Nanobody design against a family 2 glycosyl transferase

The starting design was a 126-residue nanobody, modelled against a family 2 glycosyl transferase sequence that may represent just one domain of the protein. All structures and binding effects described here were computed, not measured.

Target: MSLDNLVSVIIPTYNSEKTIGICLESIKNQTYKNIEIIVVDKFSNDNTVEIAKKYTDKVFVINAKEM

Starting design: QVQLVESGGGLVQPGGSLRLSCAASGSDFSRNVMGWYRQAPGKQRELVAHIDSDGDTNYADSVKGRFTISRDNAKNTVYLQMNSLKPEDTAVYYCNERPSVDFPHIPPDAGSKDSWGQGTQVTVSS

Modelled complex:
Amino acid sequence: MSLDNLVSVIIPTYNSEKTIGICLESIKNQTYKNIEIIVVDKFSNDNTVEIAKKYTDKVFVINAKEM
Amino acid sequence: QVQLVESGGGLVQPGGSLRLSCAASGSDFSRNVMGWYRQAPGKQRELVAHIDSDGDTNYADSVKGRFTISRDNAKNTVYLQMNSLKPEDTAVYYCNERPSVDFPHIPPDAGSKDSWGQGTQVTVSS
């Protein structure tokens, strides 16, 4: 492992089931590889969270009042 | 160790009702987001409803107006009241628990770790 700095990419989501997979795949395919993906979901009612979990372990759902 | 146990599934005719229960142990239940998910044969698991630690709810569009999620923090139990059941509601229903996250404060060890029950079968058929 080189001394490359970790880059945290924070992605807010809400009802994004049709687009989140494409978004996360594009980030995963970056040439800079020392990246962590953090999804912060705004209490979606679709499959956004389940799809996001295919790309990262760091998927967090916030309470509705935080919206 | 968190354990989630679902009950209340069964066979019911279209238009009928069922009430699912999920009893939780080993967790700080009142601080968690609780949810019901379902998986039909050949389909991906989908969110049905969830209820946050403040008691606010959200529902998949396909169940709005027919299903009600609720929680009883004294009994560490979450419920799903399912009314006006349709054949397309046939699935295994899973209880889910995840810790609430108070954005922007994401603890360093805060979980990607949901807890899941083993599921209860709901079959809607004549």
């Amino acid at each position: 492992m080189s001394l490359d700095n970790l880059v945290s990419v924070i992605i807010p989501t809400y009802n994004s089931e049709k687009t989140i997979g494409i978004c996360l795949e594009s980030i995963k395919n970056q040439t800079y590889k020392n990246i962590e993906i953090i999804v912060v979901d705004k209490f979606s009612n679709d499959n956004t969270v389940e799809i996001a979990k295919k790309y990262t372990d760091k998927v967090f759902v916030i309470n509705a009042k935080e919206m | 160790q968190v354990q989630l146990v679902e009950s209340g599934g069964g066979l019911v005719q279209p238009g009928g009702s069922l009430r699912l229960s999920c009893a939780a142990s080993g967790s700080d239940f009142s601080r968690n987001v609780m949810g019901w998910y379902r998986q039909a044969p050949g389909k991906q698991r989908e969110l049905v409803a969830h209820i946050d630690s403040d008691g606010d709810t959200n529902y998949a569009d396909s169940v709005k107006g027919r299903f009600t999620i609720s929680r009883d923090n004294a009994k560490n139990t979450v419920y799903l009241q399912m009314n006006s059941l349709k054949p397309e509601d046939t699935a295994v229903y899973y209880c889910n628990e995840r810790p609430s996250v108070d954005f922007p404060h994401i603890p360093p060890d805060a979980g990607s770790k949901d807890s899941w029950g083993q599921g209860t079968q709901v079959t809607v058929s004549s």

Numbering runs sequentially along each chain and follows no antibody scheme. The binder's CDR2 lay against the target's loop residues F43 to N45 and N63 to K65, while CDR3 covered the strand bearing F60 and V61. Beside a target helix, the binder's R45 and D114 formed salt bridges with E50 and K53, respectively. Each round mutated the parent, meaning the best design up to that point.

Round 1. Relative to the parent, S112Q made an equivalent predicted binder. The CDR3 serine had hydrogen-bonded to the backbone of target D57, whereas glutamine rested against target F60. One contact apparently compensated for the other, and the parent was kept.

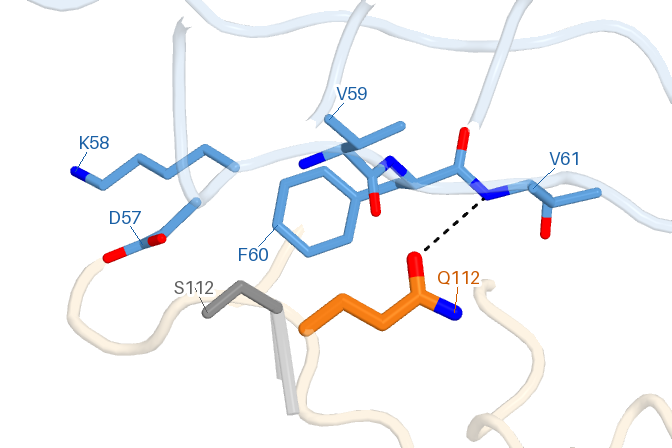
S112Q near target D57, F60 and V61, with the old side chain in gray, the new one in orange and target residues in blue. Throughout, dashed lines are the polar contacts of just the one model drawn; the text counts only contacts that most of the models share.

Round 2. Binding was modelled for D52L, which hurt it. In CDR2, the aspartate had fitted against target F43 and N63 and hydrogen-bonded to the backbone of A64. Leucine cannot make that side-chain bond, a plausible cause, although the variant's placement was too uncertain to confirm it. The mutation was dropped.

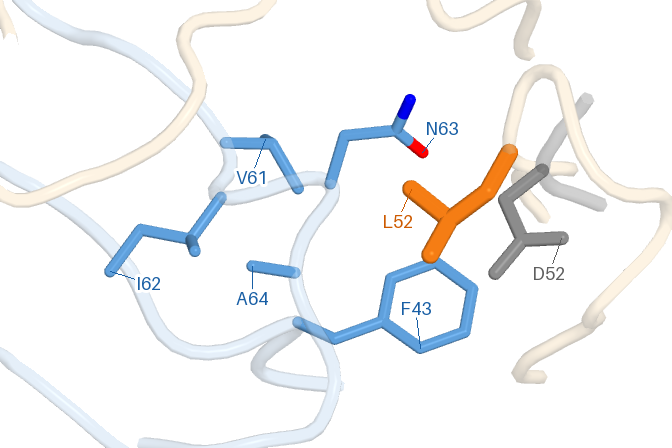
D52L with target F43, N63 and A64.

Round 3. Introduced into the parent, N58K produced a large loss in predicted binding and was discarded. This CDR2 asparagine had hydrogen-bonded to the backbone of target F43 while nestling against F43 and N45. The variant could not be placed reliably, but a long, charged lysine probably could not reproduce the short amide's fit.

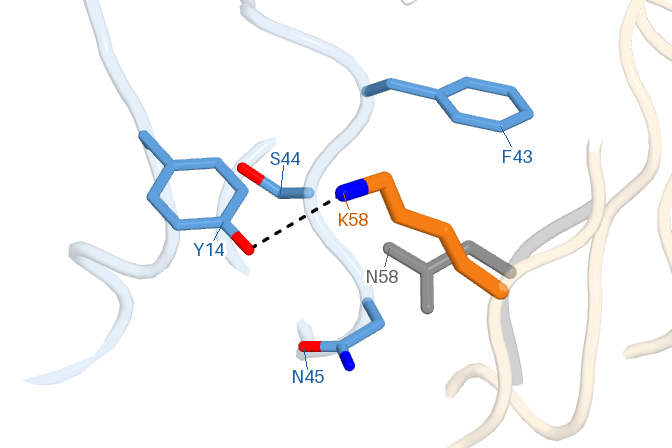
N58K with target F43, S44 and N45.

Round 4. With Y59S, the model showed tighter binding, and this variant became the parent. The CDR2 residue hydrogen-bonded to target N45 through its own backbone both before and after. The tyrosine ring was evidently dispensable, but the contacts did not explain the gain.

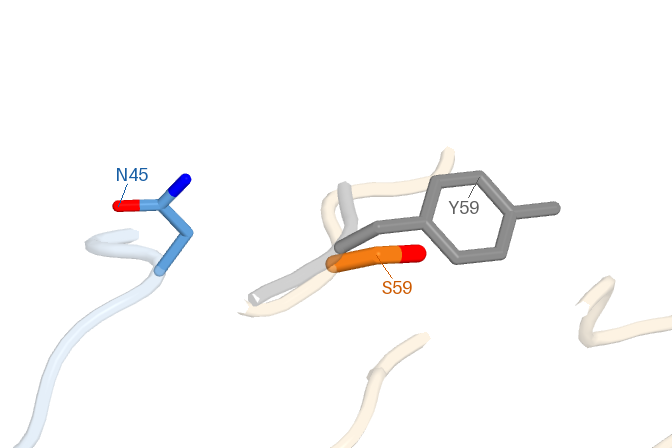
Y59S with target N45.

Round 5. By the model's reckoning, S112Q on the new parent was as good a binder as that parent. Glutamine preserved the main-chain hydrogen bond with target D57, lay against F60 and bonded to its backbone. Binder F103 also reached target I62. The added contacts brought no clear benefit, so serine stayed.

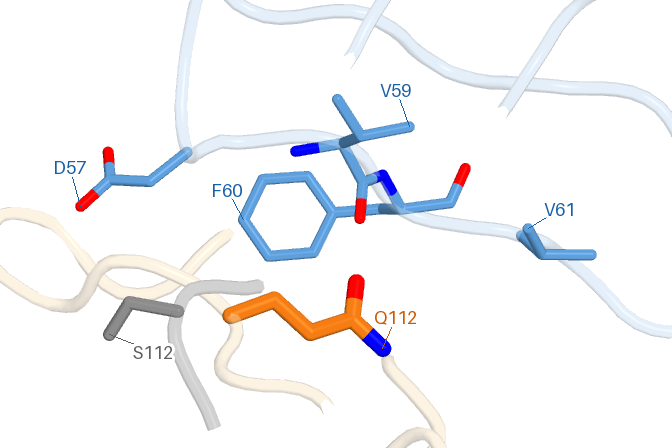
S112Q with target D57, F60 and V61.

Round 6. D56L was examined next, and predicted binding was diminished by it. The CDR2 aspartate had leaned on target A64, but leucine only grazed F43. Binder S53 lost its hydrogen bond to target N63, although F103 gained contact with I62. A hydrophobic side chain seemed to unsettle this polar stretch of CDR2, and the parent stood.

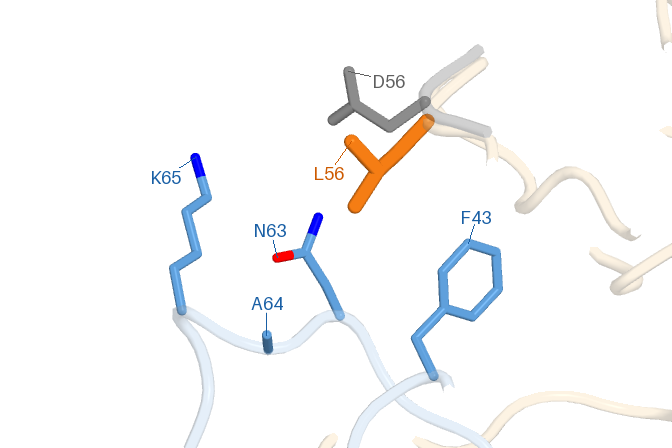
D56L with target F43, N63, A64 and K65.

Round 7. Relative to the parent, S53A+S59D+S112H made a poorer predicted binder and was set aside. Alanine removed the hydroxyl that had bonded to target N63, and histidine lost the main-chain bond with target D57. Aspartate at 59 kept the backbone bond to target N45. Binder D54 also let go of N63, and I106 of F60. The weakened hold on N63 was a reasonable suspect, but no mutation could be blamed individually.

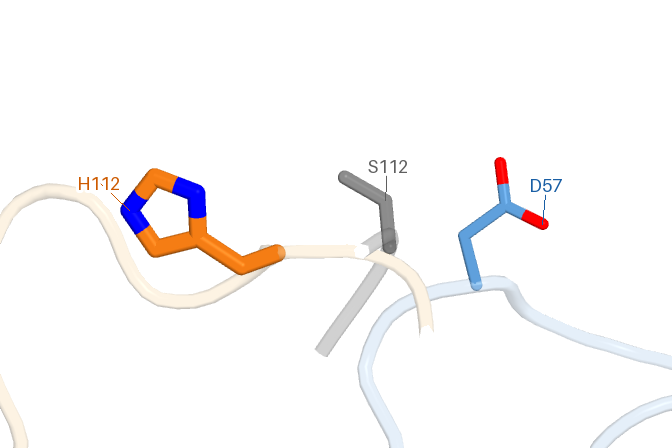
S112H with target D57.

Round 8. Binding was modelled for V33I, which helped it. The CDR1 valine had only skimmed target F43, V61 and N63. Isoleucine, one carbon larger, settled against V61, probably filling a gap over the hydrophobic strand. This variant became the parent.

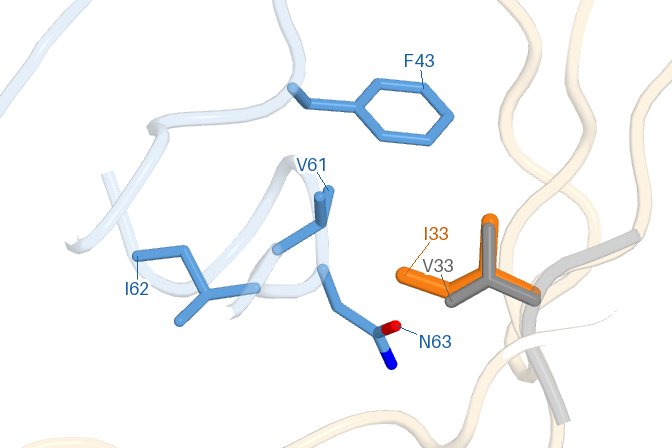
V33I with target F43, V61, I62 and N63.

Round 9. Introduced into the parent, D52W produced a large loss in predicted binding and was not retained. As with leucine, no dependable binding geometry emerged. Both results suggested that the space by target F43, N63 and A64 suited a small hydrogen-bonding residue, with tryptophan's bulk perhaps adding to the penalty.

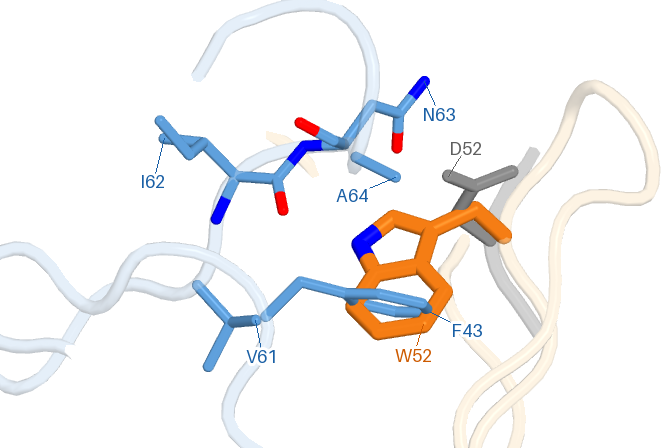
The D52W variant laid onto the earlier design's pose, with target F43, N63 and A64.

Round 10. With R98W, the model showed much looser binding, so arginine stayed. In this parent, the CDR3 arginine touched target V61 and formed a salt bridge with E50, despite lying near the positive K53. Tryptophan contacted target V49, K53, V59 and V61 but could not form the bridge. Binder I33 gained contact with target I62 and S53 a backbone bond to N63, while D56 left A64 and S100 lost its bond to N63. Lost charge or a shift forced by the rigid ring may have outweighed the broader packing.

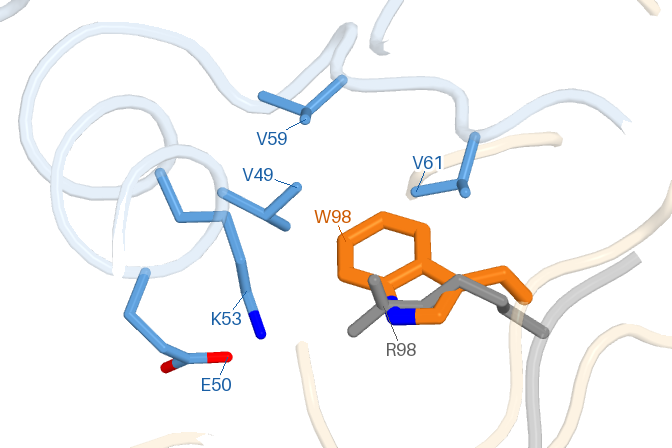
R98W with target V49, E50, K53, V59 and V61.

Round 11. By the model's reckoning, P108I+A110R+S112Q was a stronger binder than the parent, and all three CDR3 mutations were carried forward. Proline had merely brushed target K58. Isoleucine reached target I38 and made a backbone hydrogen bond to K58, perhaps using the amide hydrogen that proline lacks. Arginine gave up alanine's contact with target F60 and found no lasting partner. Glutamine lay across target F60 and V61 and bonded to the V61 backbone.

Elsewhere, binder I33 and V101 gained contact with target I62, and D56 with K65. The hydrogen bonds from binder L47 to target N47 and from S100 to N63 disappeared, as did R98's bridge to E50, which was therefore not essential. Better coverage of the strands may have explained the gain. S112Q alone had been neutral on earlier parents, and no single mutation could take the credit.

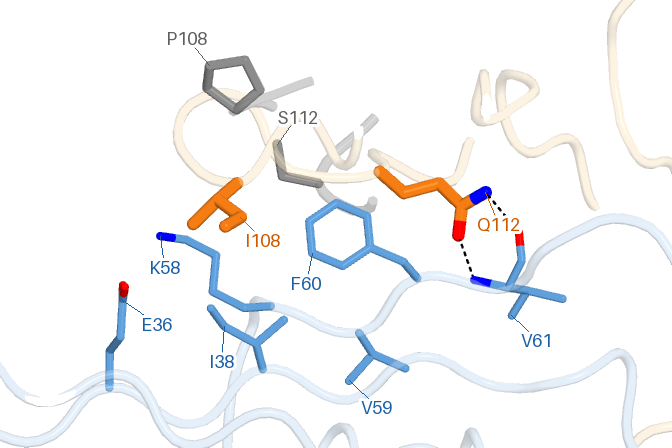
S112Q and P108I with target I38, K58, F60 and V61, the old binder laid onto the new pose.

Round 12. N58Y was examined next, and predicted binding was sharply diminished by it. Tyrosine touched and hydrogen-bonded to target N45 but lost asparagine's hold on F43. Binder D56 came away from target A64 and K65, and a new salt bridge from D54 to K65 did not rescue the variant. Together with N58K, this pointed to a need for a compact side chain that bonds to the F43 backbone. Asparagine was kept.

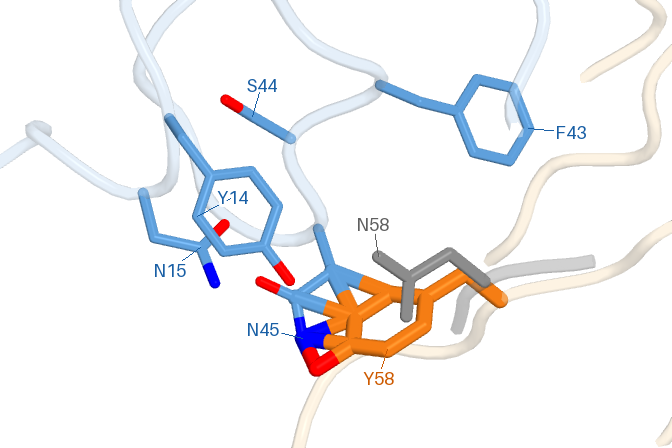
N58Y with target Y14, F43, S44 and N45.

Round 13. Relative to the parent, R98D+I108P+Q112S made a far poorer predicted binder and was discarded. Aspartate turned the like-charge approach to target K53 into a salt bridge and still touched V61. However, proline gave up target I38 and the bond to K58, while serine moved from target F60 and V61 toward K53, D57 and V59. Binder D56 also lost its salt bridge with target K65. With two reversions included, the effect of R98D could not be isolated, but the new charge pair did not save the combination.

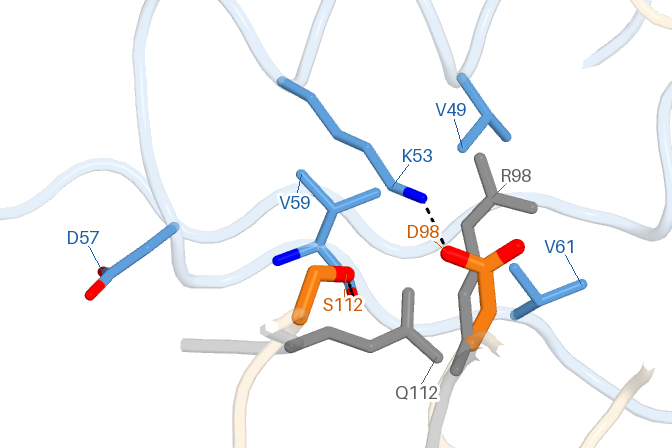
Q112S and R98D with target K53, D57, V59 and V61, the old binder laid onto the new pose.

Round 14. Binding was modelled for F103W, which neither helped nor hurt it. Both CDR3 rings lay against target E66 and M67, with tryptophan exchanging I62 for V40. The site appeared to accept either aromatic residue, and phenylalanine remained.

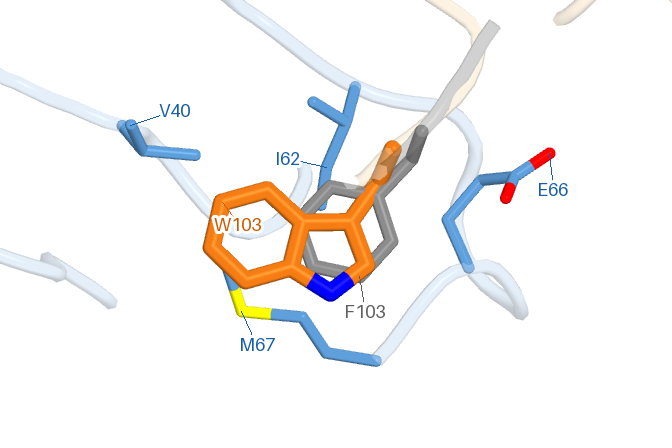
F103W with target V40, I62, E66 and M67.

Round 15. Introduced into the parent, I33V produced a loss in predicted binding, so isoleucine stayed. Valine fell short of target V61 and I62, making only glancing contact with F43 and N63. Binder Q112 lost its bond to the target V61 backbone, and the salt bridge to K65 passed from binder D56 to D54. This mirrored round 8 and supported the value of the extra carbon.

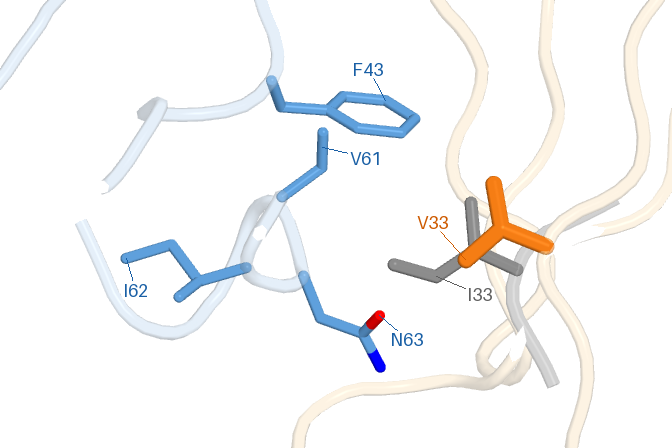
I33V with target F43, V61, I62 and N63.

Round 16. With I33L+S53T+T57V, the model showed roughly steady binding, and the parent was kept. Leucine held target V61 while trading I62 for F43. Threonine at 53 preserved the hydrogen bond to target N63, and position 57 hardly met F43 with either side chain. Binder D54 lost its bond to N63, and D56 its contact with A64. These conservative changes were tolerated as a set, though offsetting effects remained possible.

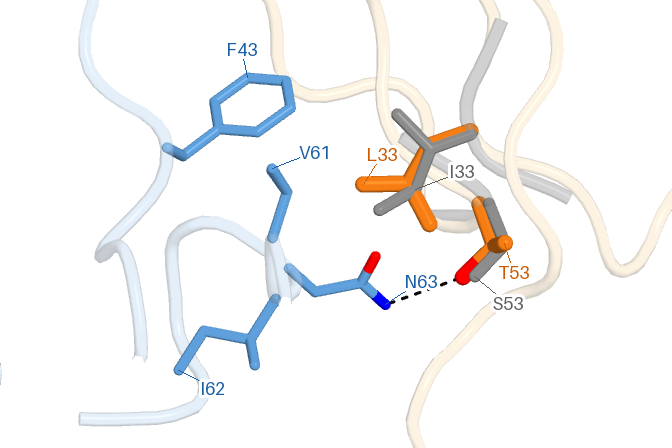
I33L and S53T with target F43, V61, I62 and N63.

The best design was the one from round 11, carrying V33I+Y59S+P108I+A110R+S112Q. Its predicted binding was far better than the starting design's, and its interface was modelled with confidence.

Final design: QVQLVESGGGLVQPGGSLRLSCAASGSDFSRNIMGWYRQAPGKQRELVAHIDSDGDTNSADSVKGRFTISRDNAKNTVYLQMNSLKPEDTAVYYCNERPSVDFPHIPIDRGQKDSWGQGTQVTVSS

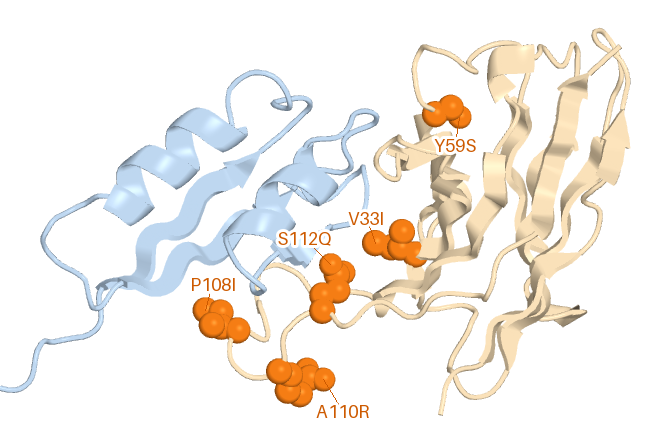
The whole final complex, with the target in pale blue, the binder in pale orange and side chains that differ from the start as orange spheres.

For this target, the predictions favored compact polar residues against the loops and hydrophobic coverage of the strands. In the binder's CDR2, that meant keeping D52 and N58, which bonded to the backbone of target A64 and F43, and D56 beside K65. A hydroxyl at binder position 53 maintained a bond to target N63, and serine was preferred to tyrosine at 59.

Over target V61, the predictions favored isoleucine at binder position 33, with leucine a possible alternative. In CDR3, they favored I108, R110 and Q112 as a group, with I108 and Q112 contacting target I38, K58, F60 and V61, and they accepted either aromatic tested at 103. The salt bridges from binder R45 and D114 to target E50 and K53 were present in the final design but never tested by mutation.

The changes to avoid, on these predictions, were hydrophobic replacements at binder positions 52 and 56, long or bulky side chains at 58, tryptophan at 98 and a return to valine at 33. Added contacts or a new salt bridge did not by themselves signal better predicted binding.